# A nanobody against the helical face of FlgN

The site on FlgN from Butyrivibrio posed a problem of mixed chemistry. Its helices presented leucine, isoleucine and aromatic side chains among lysines, glutamines and acids, so a binder had to cover greasy surface without leaving buried polar groups unpaired. All structures and binding changes here came from computation, not from experiment.

Target sequence: MSEAVNYLQVLSESLDKKIDILKQLEALTAAQKEIIDKGEFDEEAFNDNVDSKAALIDELEKLDTGFQILYDNIKNQIEGNKDRYKQEIAALQVKIKTITDLSLALQVAEQRNNVIVRNRFNSIRKDVYQAKKNREVASNYYKSMNNISSQSYFMDKKK

Starting nanobody sequence: QVQLVETGGGSVQAGDSLTLSCAASERPFDDGASGWYRQVPGKEREPVAALFFGDIITNYADSVEGRFTISRDNAKNTMYLRMSSLKPEDTAVYYCAAGKFGMLPGRYPYWGQGTQVTVSS

Predicted structure:
């Protein structure tokens, strides 16, 4: 197995880990919706959910750094030789499509939950103690894709 | 600082073609991920076409596959989106973006200001 094929295989396995993390985030986001839709707000369940999502986001960021290292090691060997690695590239393309679809679905679900959380805490703010702080941890990850702010992520990122 | 500037938007009729350009300062397209996204007012931004590992991997949204082609010209430091067989449903503000491979698109550090594409029936 050539060196480039070995790197492409490691990259493919790393994409599987990313898919798994995104699926776990999707499940936690669905569970979060159940928590925030209940009549009685369970603050402990909400905080535990936010903490779990934060831990998975930390894992995702570490994994993403590893992808860049893998790409940097093989980019020159593969550029100009795409036909030689055609099957390996096609396998990666399928996984990247899956990741793109999961990321879009997660973005939509996070935006929906963020709106509900904002509205709920505004209506019960006398009784809410840490919800804003915890929500900020979870929402910072998705701010640039799904938050509808006049100070959008594009404006903030370009300053 | 890295700047991305989209050009080439405009109003066309259904069935027409249009090519968008995304010119960059510095070399953000060398970092492994770049692409085109679009947003209809009141809706979330969606991916249209992307390049990964330089230009080794291309991905397209199902709604544009076969009609749109993403490419880049490294000498001009410019990424392109050639849009053919345009439909009214393609009407949107189109953004280019770039970041490192592995980043979720929401974490990309570089985005353009957007260019309007309007397709009349």
């Amino acid at each position: 197995m050539s060196e480039a094929v070995n790197y492409l295989q490691v990259l493919s396995e790393s994409l599987d880990k990313k898919i798994d993390i995104l699926k776990q985030l999707e499940a936690l986001t669905a569970a979060q919706k159940e928590i925030i839709d209940k009549g009685e707000f369970d603050e402990e369940a909400f905080n535990d959910n936010v903490d779990s999502k934060a831990a998975l986001i930390d894992e995702l960021e570490k994994l993403d750094t590893g992808f860049q290292i893998l790409y940097d090691n093989i980019k020159n060997q593969i550029e100009g030789n795409k036909d030689r690695y055609k099957q390996e590239i096609a396998a990666l393309q399928v996984k990247i499509k899956t990741i793109t679809d999961l990321s879009l679905a997660l973005q939509v679900a996070e935006q929906r939950n963020n709106v509900i959380v904002r509205n709920r805490f505004n209506s019960i703010r006398k009784d809410v103690y840490q919800a804003k702080k915890n929500r900020e941890v979870a929402s910072n990850y998705y701010k640039s894709m799904n938050n509808i702010s006049s100070q959008s992520y594009f404006m903030d990122k370009k300053k | 600082q890295v700047q991305l500037v989209e050009t080439g938007g405009g109003s066309v009729q259904a069935g027409d073609s249009l090519t968008l350009s995304c010119a960059a300062s510095e070399r953000p397209f060398d970092d492994g991920a770049s692409g085109w996204y679009r947003q209809v007012p009141g809706k979330e931004r969606e991916p249209v076409a992307a390049l990964f590992f330089g230009d080794i991997i291309t991905n397209y949204a199902d709604s544009v596959e076969g009609r749109f082609t993403i490419s880049r010209d490294n000498a001009k430091n410019t990424m392109y989106l050639r849009m053919s067989s345009l439909k009214p449903e393609d009407t949107a503000v189109y953004y280019c973006a770039a970041g490192k491979f592995g980043m979720l698109p929401g974490r990309y550090p570089y985005w353009g200001q957007g260019t309007q594409v309007t397709v009349s029936s």

Residues were numbered sequentially along each chain, not by an antibody scheme. Mutations always refer to the nanobody, and each design was compared with its parent, the best design up to then.

## CDR2 and the surface around target I89

I57N+G102V+R107D was predicted to diminish binding sharply. In the starting design, I57 lay against target I89, L92, Q93 and I96, a largely nonpolar patch that probably suited asparagine poorly. The G102 backbone had hydrogen-bonded to target K18, while R107 only grazed target S144. The variant could not be placed reliably, leaving the cause uncertain.

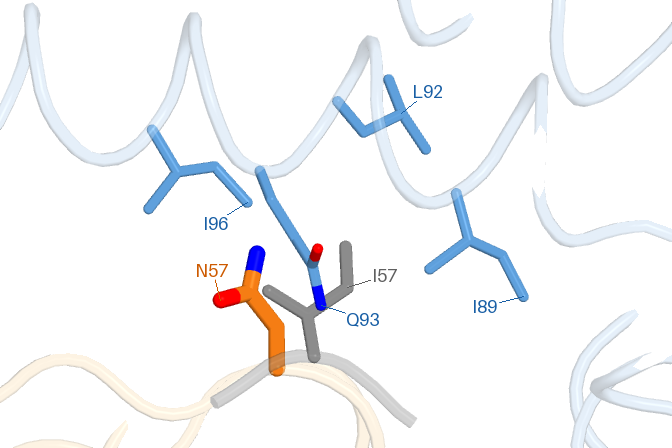
I57N beside target I89, L92, Q93 and I96, with the old side chain gray, the new one orange and target residues blue. In every panel, a dashed line is a polar contact in that particular model; some don't hold up in repeat predictions, and the text doesn't count them.

With F52L+I56D+G106I, predicted affinity fell steeply, again without a dependable pose. F52 had covered target I96, I56 had met target I78, K82 and I89, and G106 had no lasting partner. Placing aspartate between isoleucines may have cost more than the nearby lysine could repay.

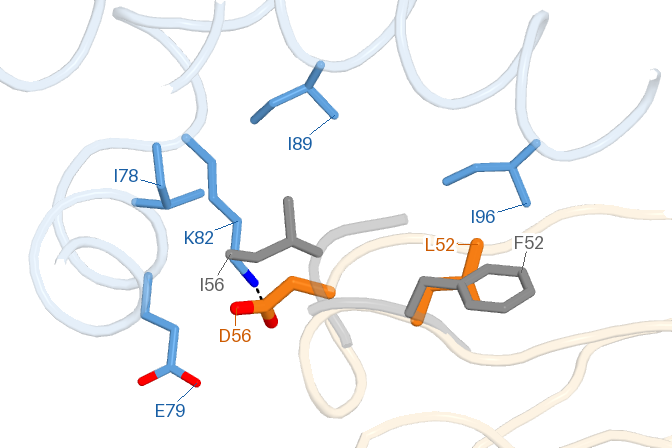
I56D and F52L with target I78, E79, K82, I89 and I96.

D31E+S34A+I56V left predicted affinity essentially unchanged. E31 kept the backbone hydrogen bond to target Q68, and position 34 stayed off the interface. The smaller V56 retained the neighbors of I56 and added target E79. The starting design remained the parent.

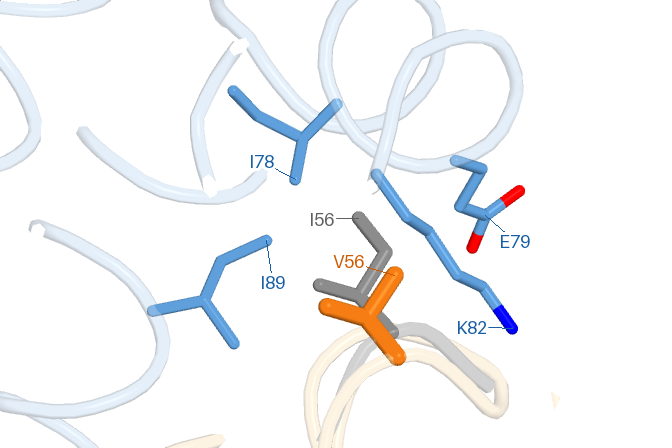
I56V with target I78, E79, K82 and I89.

## CDR3 and its neighboring loops

F52Y+F101L+M103F was predicted to boost binding and became the parent. Y52 still covered target I96, and its hydroxyl offered a new hydrogen bond to target T100. F101 had reached target L11, L15, F67 and I96, whereas L101 lay against target F67, Q68 and Y71. M103 had brushed target K18 and D64, and F103 found no stable partner. The pose shifted, bringing P105 onto target I99 and R107 onto target Q107, so no single mutation could be credited.

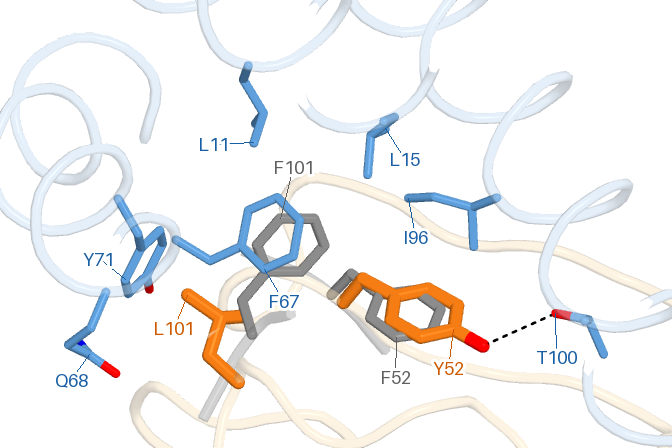
F101L and F52Y with target L11, L15, F67, Q68, Y71, I96 and T100.

Predicted affinity decreased with F53Y+G106T+R107T. Y53 kept the contacts of F53 with target L11 and Y71, and T106 reached target T100. R107 had hydrogen-bonded to target S103, rested against target Q107 and Y141, and formed a salt bridge with target E110. The short, neutral T107 traded this network for a hydrogen bond to target S144, a plausible source of the loss.

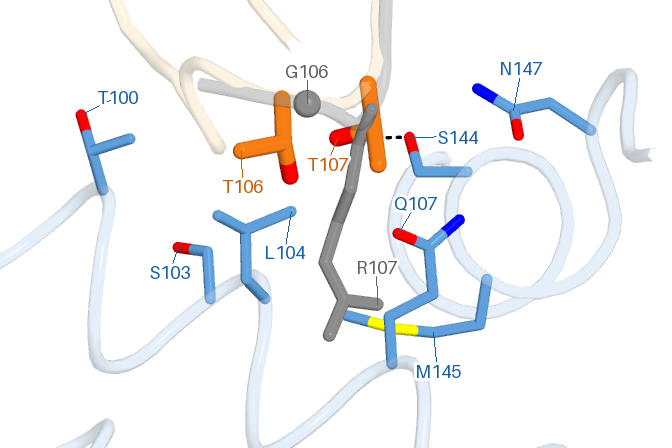
R107T and G106T with target T100, S103, L104, Q107, S144, M145 and N147.

D31R+G102L+G106N brought a large decrease in predicted affinity. Reversing the charge at position 31 removed a salt bridge with target K75, leaving R31 against target Q68. L102 gained a backbone hydrogen bond to target K18, and N106 stayed peripheral. Leucine's bulk may have displaced the loop, since the pose moved and L101 left target Y71.

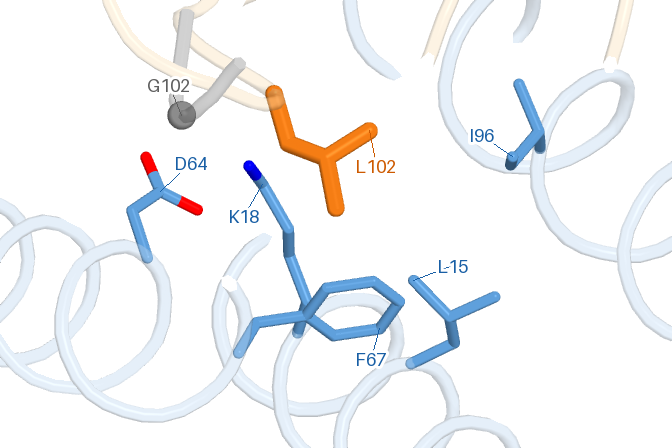
G102L with target L15, K18, D64, F67 and I96.

F53Y+L104F+G106D was predicted to diminish binding greatly. Binder L104 had touched target K18 and L22, while F104 spread across target L22, S103, Y141, S144 and M145. Y53 exchanged target L11 for F67 and I96, and D106 only skimmed target Q107. The added contacts did not explain the outcome, although the shifted pose drew I57 off target I89 and cost framework contacts.

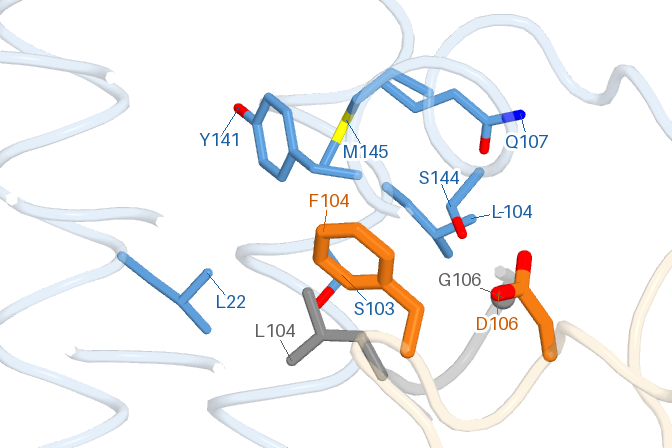
L104F and G106D with target L22, S103, L104, Q107, Y141, S144 and M145.

## CDR2 beside target Y71

For F53S+I56S+N59R, predicted affinity dropped sharply and no trustworthy pose emerged. The serines removed nonpolar side chains that together had covered target L11, Y71, I78 and I89, probably leaving that surface poorly filled. The long R59 replaced an asparagine that had hydrogen-bonded to the backbone of target Q93.

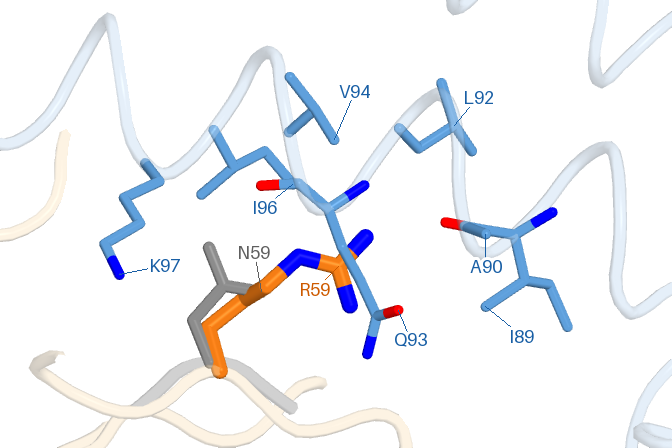
N59R, with the variant laid onto the parent's pose, near target I89, L92, Q93, I96 and K97.

F53I+I56Y+R107Q was predicted to diminish binding. I53 held target Y71 but no longer reached target L11. Y56 kept target I78 and I89, swapped target Y71 for K82, and hydrogen-bonded to the I78 backbone. Binder Q107 merely rested against target S144, so the loss of arginine's polar network may again have mattered.

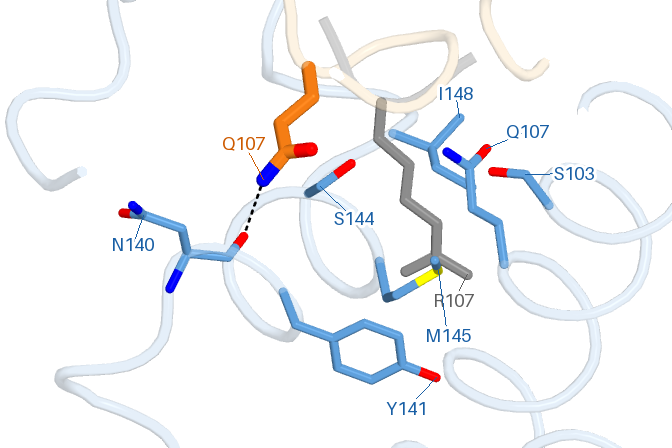
R107Q with target S103, Q107, N140, Y141, S144, M145 and I148.

## The CDR3 loop and the edges of the site

Y52R+L104R+R107H lowered predicted affinity drastically, and the complex could not be modelled with confidence. Arginines replaced the ring over target I96 and the leucine beside target K18 and L22, likely putting positive charge in unfavorable surroundings. Histidine, shorter and mostly neutral, was also a poor substitute for R107 in its salt bridge.

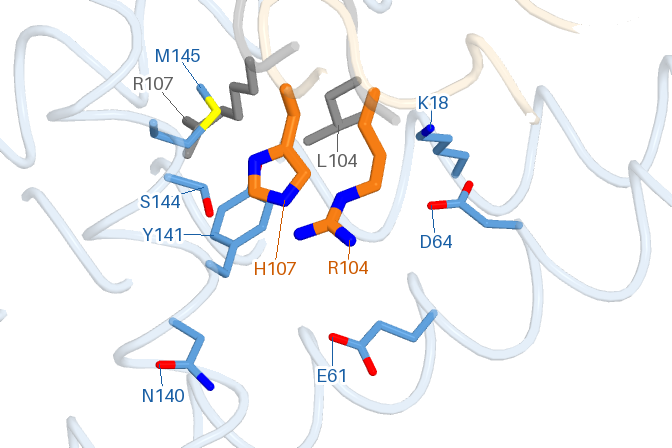
R107H and L104R with target K18, E61, D64, N140, Y141, S144 and M145.

A steep decrease in predicted affinity followed I56P+P105L+P109S, with no reliable pose. I56 had touched target Y71, I78 and I89. P105 had rested on target I99 and T100 and made a backbone hydrogen bond to target S103, while P109 had no steady contact. Adding and removing prolines could have reshaped both loops.

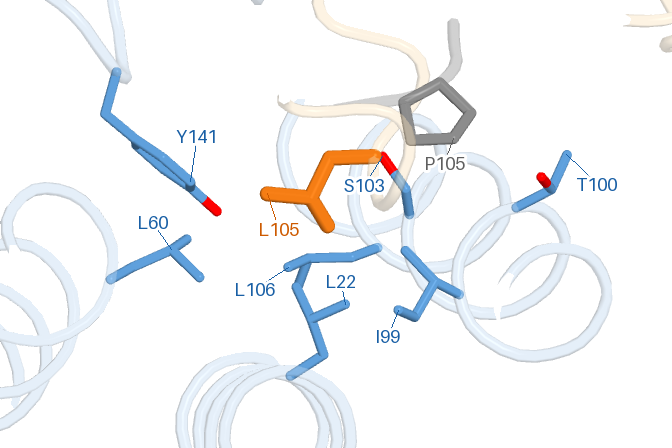
P105L, with the variant laid onto the parent's pose, near target L22, L60, I99, T100, S103 and Y141.

With D31N+I56V+G102S, predicted affinity increased, and this design became the parent. N31 traded the salt bridge with target K75 for a backbone hydrogen bond to target Q68. V56 left target Y71 and I78 for E79 and K82, keeping I89. Where G102 had made only glancing contacts, the S102 backbone bonded to target K18. In the shifted pose, Y52 and N59 gained contacts with target T100, and F103 reached target F67. I56V had appeared earlier in a neutral design, so the gain may have needed the other mutations or this parent.

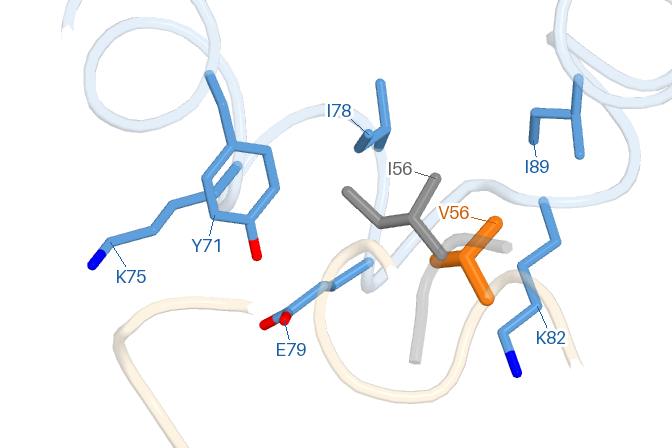
I56V with target Y71, K75, I78, E79, K82 and I89.

L101N+L104Q+P105T was predicted to diminish binding severely. L101 had covered target F67 and Y71, but N101 only brushed target Q68. Q104 lost the light contacts of the leucine it replaced. T105 hydrogen-bonded to target S103, whereas proline had lain against target S103 and L104. New polar bonds apparently could not replace the nonpolar cover.

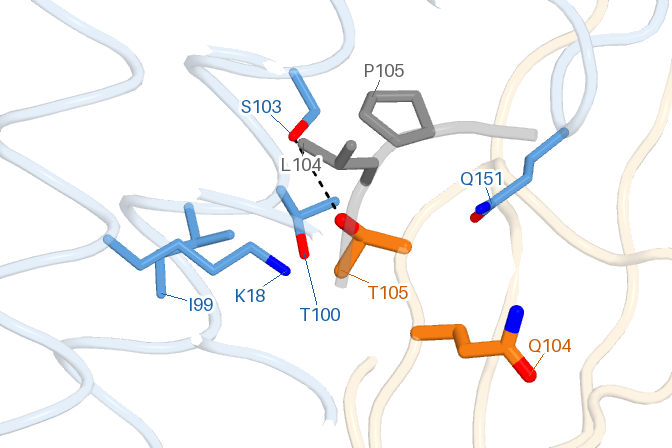
P105T and L104Q, with the parent laid onto the new pose, near target K18, I99, T100, S103 and Q151.

Predicted affinity also decreased greatly with D30N+S102T+P105N. N30 preserved the backbone hydrogen bond to target K75, but T102 lost the one to target K18, perhaps because its branched side chain crowded the loop. N105 kept target S103 but not target L104, and Y52 and N59 lost contacts with target T100 as the pose moved.

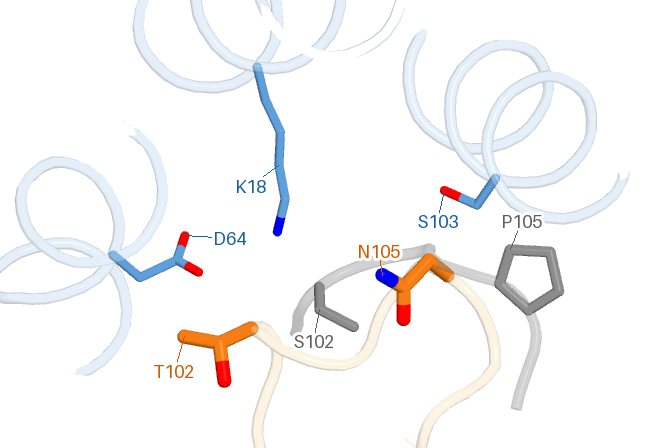
P105N and S102T, with the parent laid onto the new pose, near target K18, D64 and S103.

## CDR1 and the CDR2 turn

G32K+F53W+G54V produced a large fall in predicted affinity and no credible pose. In this parent, F53 sat among target L11, F67, Y71, I78 and L92. G32 grazed target Y71, and the G54 backbone hydrogen-bonded to it. Enlarging all three residues probably overcrowded the space around that tyrosine.

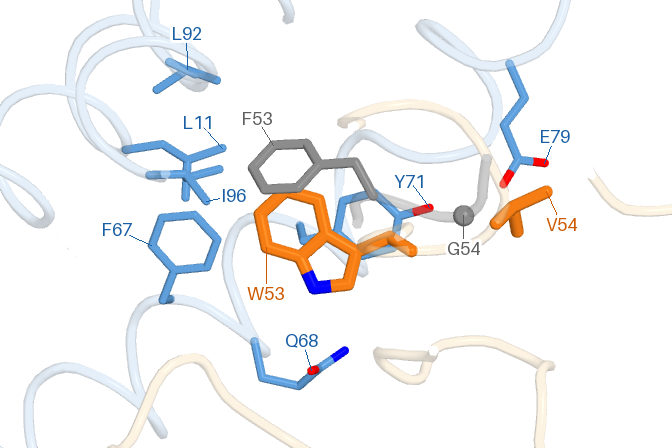
F53W and G54V with target L11, F67, Q68, Y71, E79, L92 and I96.

N31Q+I57P+S102N was predicted to diminish binding sharply, and its placement was unresolved. N31 and S102 had made backbone hydrogen bonds to target Q68 and K18, which longer side chains might have disturbed. Proline likely constrained CDR2 and could not match the reach of I57 across target I89, L92, Q93 and I96.

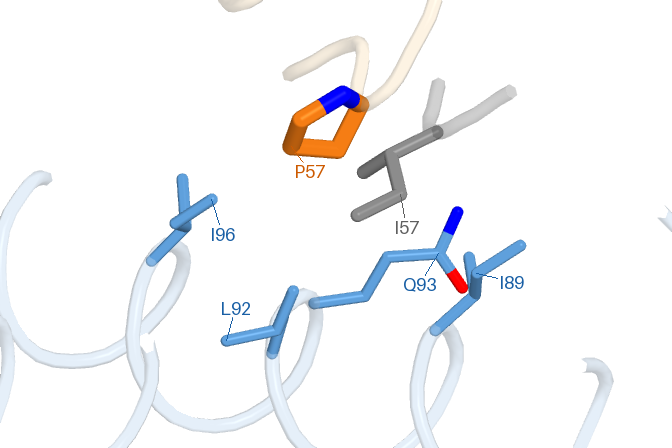
I57P with target I89, L92, Q93 and I96.

F53M+D55P+F103A decreased predicted affinity by a wide margin. M53 kept target L11 and Y71 but lost F67, I78 and L92. P55 retained the backbone hydrogen bond to target K82 but could not form aspartate's salt bridge. F103 had by now settled against target L15, F67, I96 and I99, and A103 reached none of them. Stripping both rings from the nonpolar center was a likely cause.

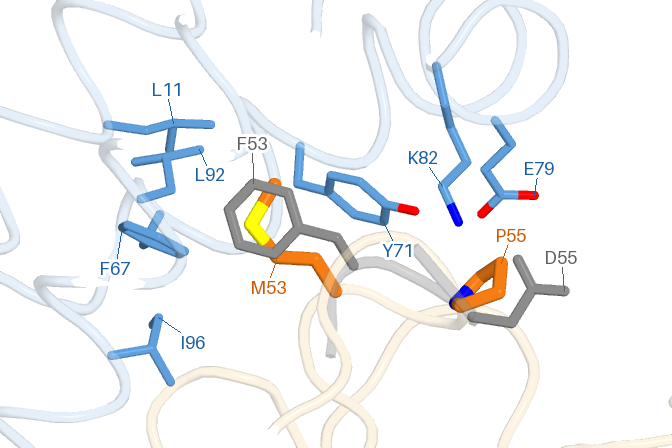
F53M and D55P with target L11, F67, Y71, E79, K82, L92 and I96.

## What this target wants

The best design carried D31N+F52Y+I56V+F101L+G102S+M103F. Its interface was confidently modelled, and its predicted affinity was far above that of the start.

Final nanobody sequence: QVQLVETGGGSVQAGDSLTLSCAASERPFDNGASGWYRQVPGKEREPVAALYFGDVITNYADSVEGRFTISRDNAKNTMYLRMSSLKPEDTAVYYCAAGKLSFLPGRYPYWGQGTQVTVSS

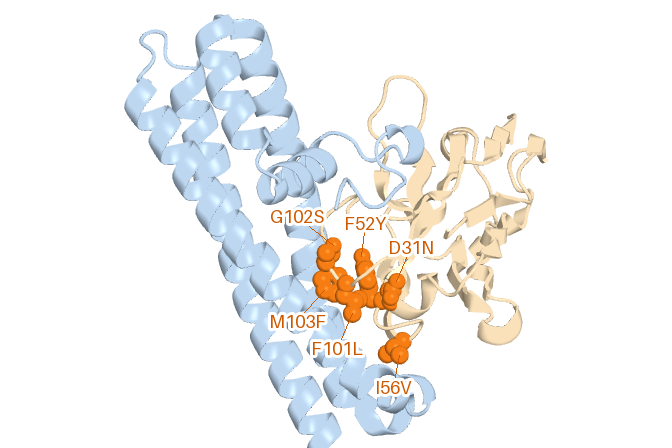
The final complex, with the target pale blue, the nanobody pale orange and side chains that differ from the start as orange spheres.

Because mutations came in groups, preferences at single positions remained inferences. The predictions favored a nonpolar center, with binder F53, L101 and F103 around target F67, Y52 and I57 over target I96, and a modest branched residue at 56 against target I89. Y52 and N59 engaged target T100, and P105 rested on target S103 and L104.

At the rim, they favored binder D55 paired with target K82 and arginine at 107, whose acidic partner changed with the pose and ended as target E61. Glycine at 54 and a small residue at 102 accompanied backbone hydrogen bonds to target Y71 and K18.

The predictions disfavored designs that put polar or charged side chains in place of the nonpolar center, added bulk near target Y71 or at binder position 102, introduced proline into CDR2, or replaced binder F53, P105 or R107.